# Designing an antibody Fv against ribosomal protein uS19c

The target is small ribosomal subunit protein uS19c: MTRSLKKNPFIAKHLLRKIAMLNTTWEKEIIVTWSRTSTIIPTMIGHTIAVHNGKEHFPIYITDRMVGHKLGEFSSTLNFRGHAKNDNRSRR

The starting Fv, numbered sequentially along each chain, is: VH: EVQLVQSGAEVKKPGSSVKVSCKASGYTFTKYEIHWVRQAPGQGLEWIGEIFLPTDTIKYNQKFKDRATLTVDKSTSTAYMELSSLRSEDTAVYYCARELGPDYYGFLGVWGQGTLVTVSS VL: DIQMTQSPSSVSASVGDRVTITCKASQSVDRELAWYQQKPGKSPKLLIYKAGTRASGVPSRFSDSGSGTDFTLTISSLQPEDFATYFCQQDVYDESTFGGGTKVEIK

Structure prediction before any mutation:
């Protein structure tokens, strides 16, 4: 049975600094980042983090269920699929 | 108008200590981070450490951990770097630097003029 | 510990040349990389940060590309004032590190 290797979570230092600053000053502001690969940690819960998707920063409200996932998992570049299913309106 | 003004050049003997000052002006000192970086003659930039003032968190390059001490005086908006047990290879220009702005911590947008520290026997 | 490996260590070029400098991180820094220019006797100056954001007053001939571990600074048409040493920097991990520098010299 092969032992799995433990991974060190990647967390960009600028995110940690920004969250620490906002937590100590009680200011509400959207945290802007390019770090799609940063792991979400508990001190981020309740913040809104705008994660760059190549064109713009997409805002993500951090909940407890997101902890341990990467920020980029929640920054979508996909078009909404649901609008196409009321479809007949553009033709009729 | 944001400025970092450093103390003057120093000549030191091996085994002694040096304390370089960095006076900040033109911004709210306690909302930013100060870094210390050195450059030996003809060499590249070497990060010594940083103070993140919002939480008073200090981080050091492991190479300098036992010899470098970073401090601040908030009442005078002045940062200090002390390096002890000086050796000839510590001869360098020492810079203080502040990050670009509150949204971009760690990217060094404002630099002091540098302080030459010469260690010679 | 994260190492930043810059290449080349020097390049000889003429005014008008395209110059490309690379920086490789030993671990991913995502897009959180900065480039600095330093002229002899002067403090470093921030050129570019966060994957292509130019600092105030930096000409458009300076650009960068990359993410993760591999980054490139490009000077599209070298000018006389661009002869300097260039450094990359990461500040993502506990210890900030600089690349070894690339000296751009007149040919």
């Amino acid at each position: 049975m092969t032992r799995s290797l433990k991974k060190n979570p990647f967390i960009a230092k600028h995110l940690l600094r920004k969250i620490a600053m906002l937590n100590t000053t009680w200011e509400k502001e959207i945290i802007v980042t390019w770090s799609r690969t940063s792991t979400i940690i508990p001190t981020m819960i309740g913040h809104t983090i705008a994660v760059h998707n190549g064109k713009e920063h997409f805002p993500i409200y951090i909940t407890d269920r997101m902890v341990g996932h990467k920020l980029g998992e929640f920054s979508s570049t996909l078009n909404f699929r649901g609008h196409a299913k009321n479809d007949n309106r553009s033709r009729r | 108008e944001v400025q970092l003004v450093q103390s003057g050049a120093e000549v030191k003997k091996p085994g002694s200590s040096v304390k370089v000052s960095c006076k900040a002006s033109g911004y709210t000192f306690t909302k930013y981070e100060i870094h210390w970086v050195r450059q030996a003659p003809g060499q590249g930039l070497e990060w010594i450490g940083e103070i993140f003032l919002p939480t008073d968190t200090i981080k050091y390059n492991q190479k300098f951990k036992d010899r470098a001490t970073l401090t601040v005086d908030k009442s005078t908006s002045t940062a200090y770097m002390e390096l002890s047990s000086l050796r000839s290879e510590d001869t360098a220009v020492y810079y203080c630097a502040r990050e670009l702005g509150p949204d971009y911590y760690g990217f060094l947008g404002v630099w002091g003029q540098g302080t030459l520290v010469t260690v010679s026997s | 510990d994260i190492q930043m490996t810059q290449s080349p260590s020097s390049v000889s070029a003429s005014v008008g040349d395209r110059v490309t400098i690379t920086c490789k991180a030993s671990q991913s820094v995502d897009r959180e990389l900065a480039w600095y220019q330093q002229k002899p006797g002067k403090s470093p100056k921030l050129l570019i940060y966060k994957a292509g954001t130019r600092a105030s007053g930096v000409p458009s001939r300076f650009s960068d590309s990359g993410s993760g571990t591999d980054f490139t600074l490009t000077i599209s048409s070298l000018q006389p004032e661009d002869f300097a040493t260039y450094f990359c920097q990461q500040d993502v991990y506990d210890e900030s590190t600089f690349g070894g520098g690339t000296k751009v010299e007149i040919k």

All structures and binding changes described here are a computational model's predictions, not experimental observations.

## VH CDR2 and VL CDR1

Q: Round 1 changes P to A at VH position 54, where the proline rests against the target's M21. Does this improve predicted binding?

A: No, predicted binding declines, and the starting design remains the baseline. The variant cannot be placed reliably on the target, so its contacts are unknown. Proline may supply both a nonpolar surface for M21 and a constraint on the loop's shape.

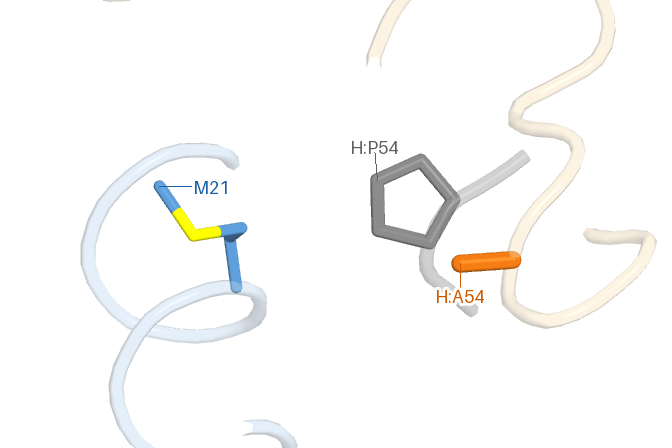
P to A at VH position 54, laid onto the earlier pose beside target M21, with the old side chain gray, the new one orange and target residues blue. Here and below, any dashes link polar atoms that lie close in one sampled model; the discussion ignores those that don't recur across predictions.

Q: Round 2 changes R to H at VL position 31, where the arginine lies against the target's W34. Does this tend to help or spoil binding?

A: It seems to do neither in the model, and the baseline stays. Histidine makes no lasting contact with the target, which suggests that the arginine's contact with W34 contributes little.

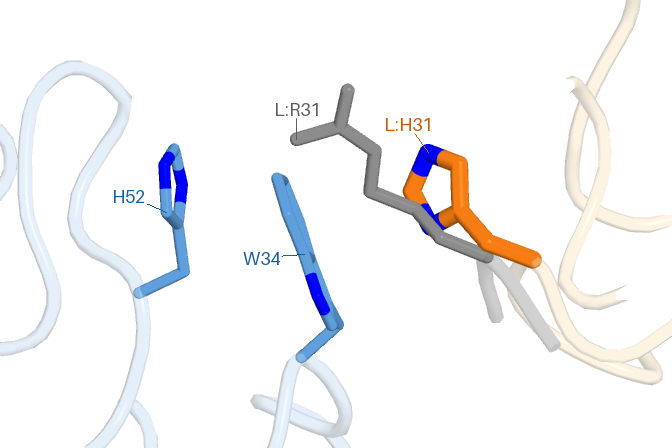
R to H at VL position 31, with target W34 and H52.

Q: Round 3 changes D to Q at VL position 30. The aspartate touches the target's F10 and S35 and hydrogen-bonds to S35, T37 and the backbone of R36. Does the mutation leave binding intact?

A: Yes, predicted binding is essentially untouched, and the baseline stays. Glutamine keeps only the packing and hydrogen bond with S35, so the aspartate's full network appears dispensable.

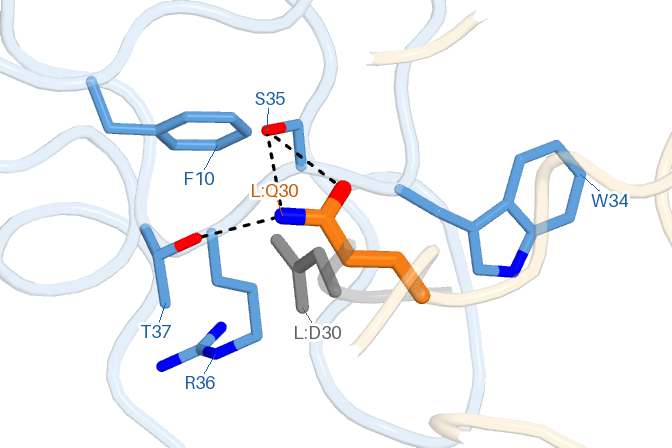
D to Q at VL position 30, with target F10, S35, R36 and T37.

## The loops facing the target's F10 and neighboring helix

Q: Round 4 changes R to G at VL position 31 and V to L at VL position 92. The arginine touches the target's W34, and the valine its F10 and A12. Does this version improve on the baseline?

A: No, predicted binding is on a par, and neither mutation is kept. Glycine gives up W34, while leucine still covers F10 and A12 and makes a backbone-to-backbone hydrogen bond with target K13. Both mutations may be neutral, or their effects may cancel.

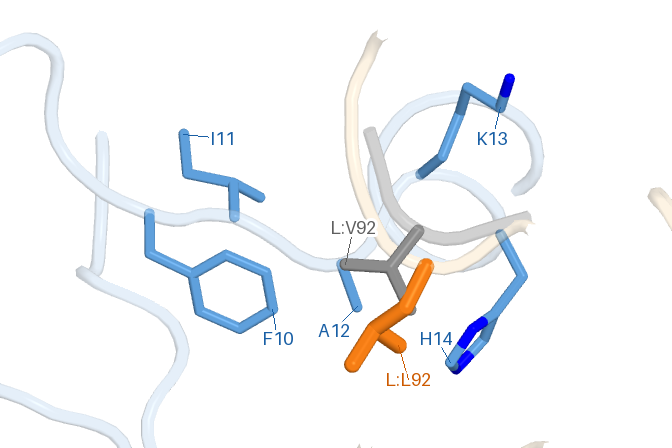
V to L at VL position 92, with target F10, A12 and K13.

Q: Round 5 changes P to G at VH position 54 and Y to F at VL position 93. The old residues touch the target's M21 and F10, respectively. Does the pair help or spoil binding?

A: It tends to spoil predicted binding and is dropped. No dependable bound structure emerges. Since alanine at VH position 54 also does worse, losing the proline is a plausible cause, though the tyrosine's hydroxyl could matter too.

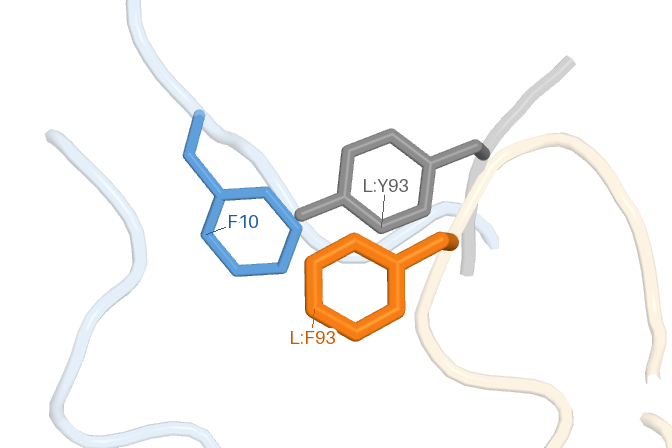
Y to F at VL position 93, with target F10.

Q: Round 6 makes three VH mutations: K to R at position 31, F to I at position 52 and D to Y at position 103. The lysine has no stable target contact, the phenylalanine lies against the target's R17 and M21, and the aspartate forms a salt bridge with its K18. Is binding left intact?

A: No, predicted binding is severely impaired, and the baseline stays. The model cannot settle on a binding arrangement. Losing the flat ring against R17, or the negative charge beside K18, could be responsible, but the effects cannot be separated.

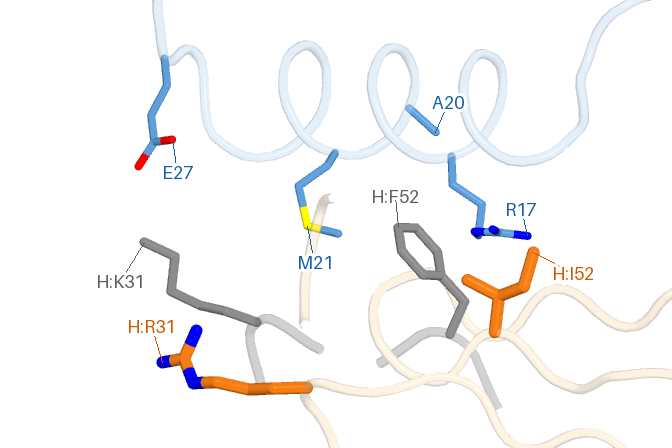
F to I at VH position 52 and K to R at VH position 31, with target R17, A20, M21 and E27.

Q: Round 7 changes T to V at VH position 55 and D to E at VL position 30. The threonine only grazes the target's A20 and T24, while the aspartate contacts its F10 and the stretch from S35 to T37. Does binding improve over the baseline?

A: Yes, predicted binding improves, and both mutations enter the baseline. Valine settles against A20. Glutamate keeps the packing on F10 and S35 and the hydrogen bonds to S35 and T37, but loses the bond to the R36 backbone. Trading threonine's hydroxyl for a methyl plausibly suits the nonpolar A20, although neither mutation is tested alone.

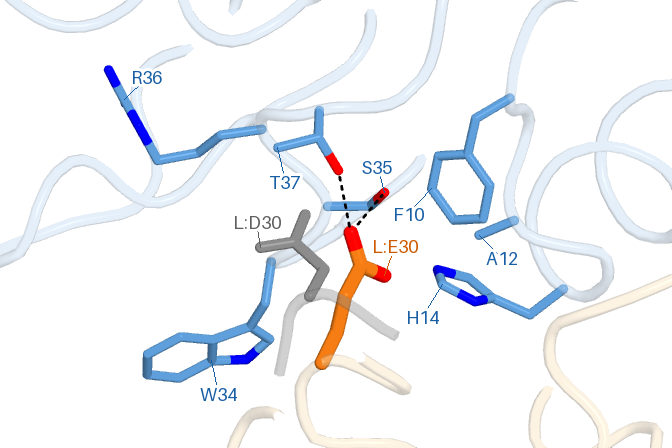
D to E at VL position 30, with target F10, S35, R36 and T37.

Q: Round 8 changes E to D at VH position 50, F to M at VH position 52 and V to I at VL position 92. On the target, the glutamate forms salt bridges with K13 and R17, the phenylalanine touches R17, and the valine contacts F10, A12 and the K13 backbone. Do these mutations help or spoil binding?

A: They spoil predicted binding badly and are discarded. The variant's placement is too uncertain to give contacts. Aspartate keeps the charge but may be too short to reach both basic residues, and VH position 52 again loses its ring. Any of the three mutations could contribute.

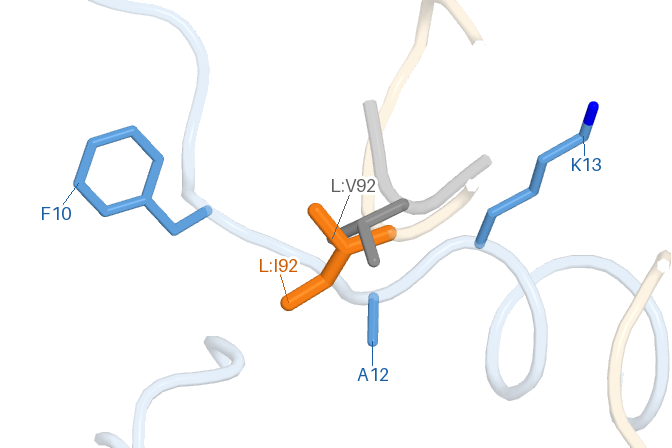
V to I at VL position 92, with target F10, A12 and K13.

## Around the target's F10, S35 and R17

Q: Round 9 changes V to E at VL position 92 and Y to G at VL position 93. Both old residues touch the target's F10 and hydrogen-bond to its K13 through their backbones, and the valine also touches its A12. Does binding stay intact?

A: No, predicted binding is impaired, and the baseline stays. Glutamate preserves the valine's contacts, but glycine only brushes K13, and VL E30 loses its hydrogen bonds to target S35 and T37. Removing the ring beside F10 may loosen this region, though the added charge could also play a part.

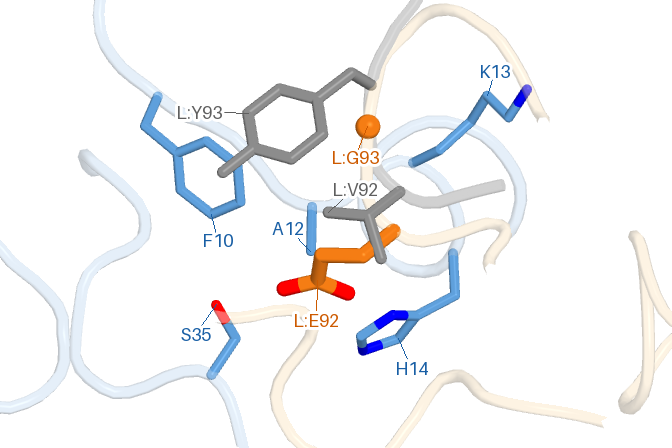
V to E at VL position 92 and Y to G at VL position 93, with target F10, A12, K13 and S35.

Q: Round 10 changes E to Y at VL position 30, where the glutamate touches the target's F10 and S35 and hydrogen-bonds to S35 and T37. Is this an improvement on the baseline?

A: No, predicted binding declines, so glutamate stays. Tyrosine lies against F10 and T37 without those hydrogen bonds, and the Fv shifts. VH F52 gains contact with target M21, but VH Y105 loses target R17, VL E32 loses target H14, and VL D94 loses its backbone bond to target K13. Since glutamine is tolerated here with fewer bonds, the ring's bulk seems the likelier problem.

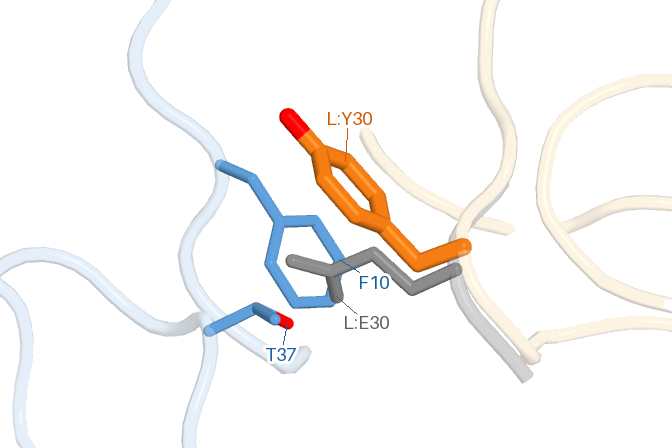
E to Y at VL position 30, with the old binder laid onto the new pose beside target F10 and T37.

Q: Round 11 changes E to R at VH position 33, E to S at VL position 30 and R to Y at VL position 31. The VH glutamate packs against the target's R17 and forms a salt bridge with it. The VL glutamate contacts target F10, S35 and T37, and the arginine touches target W34. Does this set help or spoil binding?

A: It greatly weakens predicted binding and is dropped. No trustworthy complex emerges. Putting a positive charge opposite R17 is the natural suspect, because it would turn attraction into repulsion, but the VL mutations may share the blame.

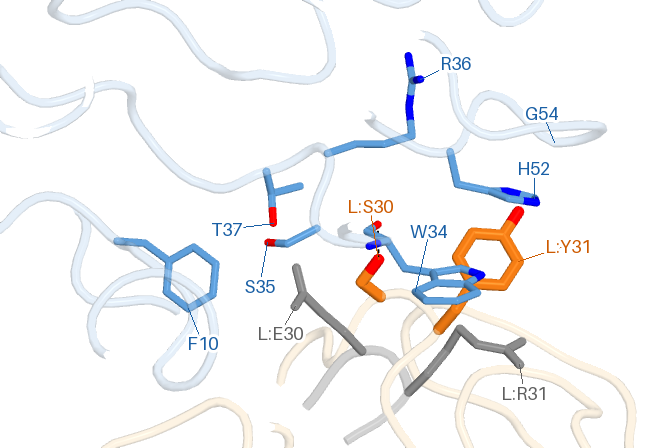
E to S at VL position 30 and R to Y at VL position 31, with target F10, W34, S35 and T37.

Q: Round 12 changes K to T at VH position 31 and F to Y at VH position 52. The lysine has no regular partner on the target, and the phenylalanine rests on target R17. Does the pair leave binding intact?

A: No, it impairs predicted binding, and the baseline stays. Threonine finds no steady partner either, and tyrosine still touches R17. However, VH Y105 moves from target R17 to target H14, and VL E32 loses H14. The added hydroxyl may disturb nearby packing, though an indirect effect of threonine remains possible.

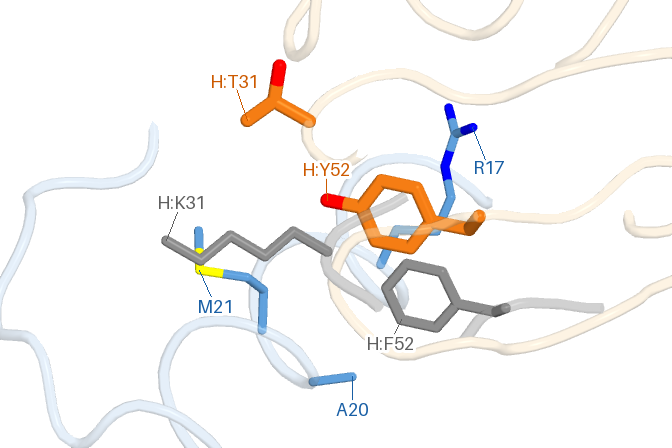
F to Y at VH position 52 and K to T at VH position 31, with target R17, A20 and M21.

## Around the target's K13 and H14

Q: Round 13 changes V to N at VL position 92. The valine touches the target's F10 and A12 and shares a backbone hydrogen bond with its K13. Does binding improve over the baseline?

A: Yes, predicted binding improves, and asparagine joins the baseline. It keeps the backbone bond but gives up F10 and A12, while VL D91 gains packing against K13. A better fit around K13 may outweigh the loss, but the contacts explain this result only partly.

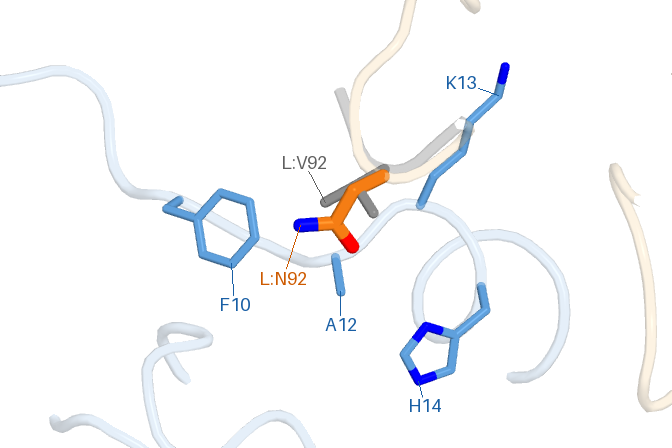
V to N at VL position 92, with target F10, A12, K13 and H14.

Q: Round 14 changes K to R at VH position 59, Y to G at VH position 104 and N to L at VL position 92. The lysine just reaches the target's K13, the tyrosine has no persistent target contact, and the asparagine holds the backbone bond to K13. Do these mutations help or spoil binding?

A: They tend to improve predicted binding, and all three are carried forward. Arginine packs against K13, despite sitting near the like charge of target R17. Leucine keeps the backbone bond and restores contact with target F10 and A12, while glycine makes no steady contact. VH D103 loses its salt bridge to target K18, and VL D91 its packing on K13. The new packing may outweigh these losses, but no single mutation can take the credit.

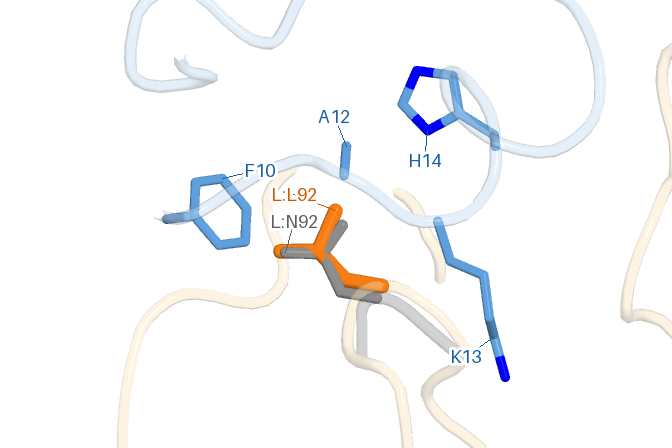
N to L at VL position 92, with target F10, A12, K13 and H14.

Q: Round 15 changes R to Q at VH position 59, where the arginine lies against the target's K13 and close to its R17. Is binding left intact?

A: Yes, predicted binding is essentially unchanged, and the baseline keeps arginine. Glutamine only skims R17. VH Y105 gains contact with target K18 and VL D91 with K13, while VL Y93 loses its backbone bond to K13. Relief of charge repulsion may help offset the lost contacts.

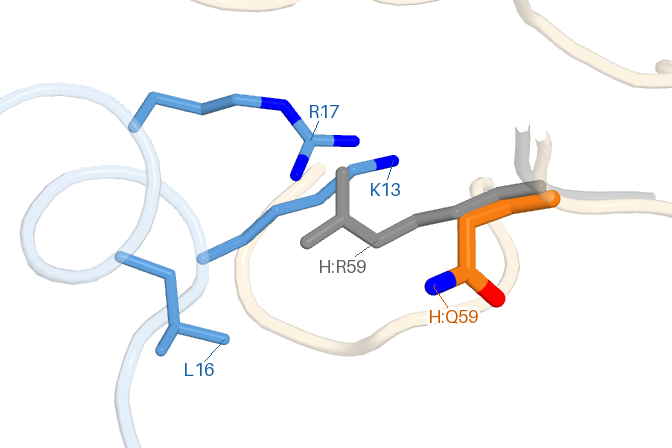
R to Q at VH position 59, with target K13, L16 and R17.

Q: Round 16 changes E to Y at VL position 32 and Y to S at VL position 93. The glutamate touches the target's H14, and the old tyrosine touches its F10 and makes a backbone bond to its K13. Does this version improve on the baseline?

A: No, predicted binding declines sharply, and neither mutation is kept. The new tyrosine packs against target H14 and W34 and hydrogen-bonds to H14, T33 and the W34 backbone. Serine keeps the K13 bond but loses F10. VH G104 gains a backbone bond to target R17, while VH Y105 loses its packing there. As in round 9, losing the ring at VL position 93 may be costly, and the new contacts evidently do not compensate for what is lost.

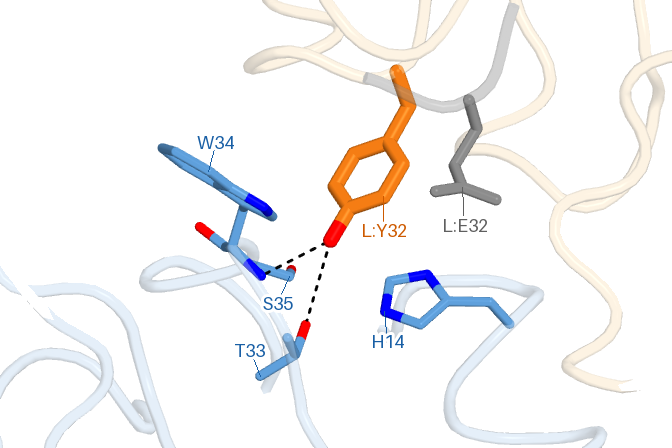
E to Y at VL position 32, with target H14, T33, W34 and S35.

## The whole interface

The best design is the baseline from round 14: VH: EVQLVQSGAEVKKPGSSVKVSCKASGYTFTKYEIHWVRQAPGQGLEWIGEIFLPVDTIRYNQKFKDRATLTVDKSTSTAYMELSSLRSEDTAVYYCARELGPDGYGFLGVWGQGTLVTVSS VL: DIQMTQSPSSVSASVGDRVTITCKASQSVERELAWYQQKPGKSPKLLIYKAGTRASGVPSRFSDSGSGTDFTLTISSLQPEDFATYFCQQDLYDESTFGGGTKVEIK

It carries T to V at position 55, K to R at position 59 and Y to G at position 104 in VH, with D to E at position 30 and V to L at position 92 in VL. It is predicted to bind far better than the start, with moderate confidence in the modelled interface.

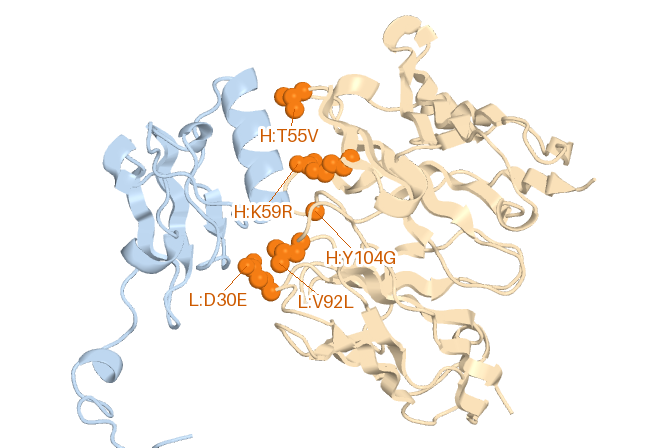
The final complex, with the target pale blue, the binder pale orange and side chains that differ from the start as orange spheres.

The predictions favor acidic side chains around the target's K13 and R17, supplied by VH E33, VH E50 and VL D91. They also favor aromatic and nonpolar cover along that helix: VH F52 and Y105 on target R17, VH P54 on target M21, and VH V55 on target A20.

Beside the target's F10, they favor keeping VL Y93, with the backbone of VL positions 92 to 94 bonded to target K13. VL position 92 accepts asparagine or leucine, and VL position 30 suits an acid or amide that can hydrogen-bond to target S35. VL position 31 and VH position 59 appear more forgiving.

The clearest things to avoid are replacing VH P54 with a smaller residue and placing a bulky ring at VL position 30. On the less direct evidence of combined mutations, the predictions also disfavor reversing the charge of VH E33, shortening VH E50, and replacing VH F52 or VL Y93.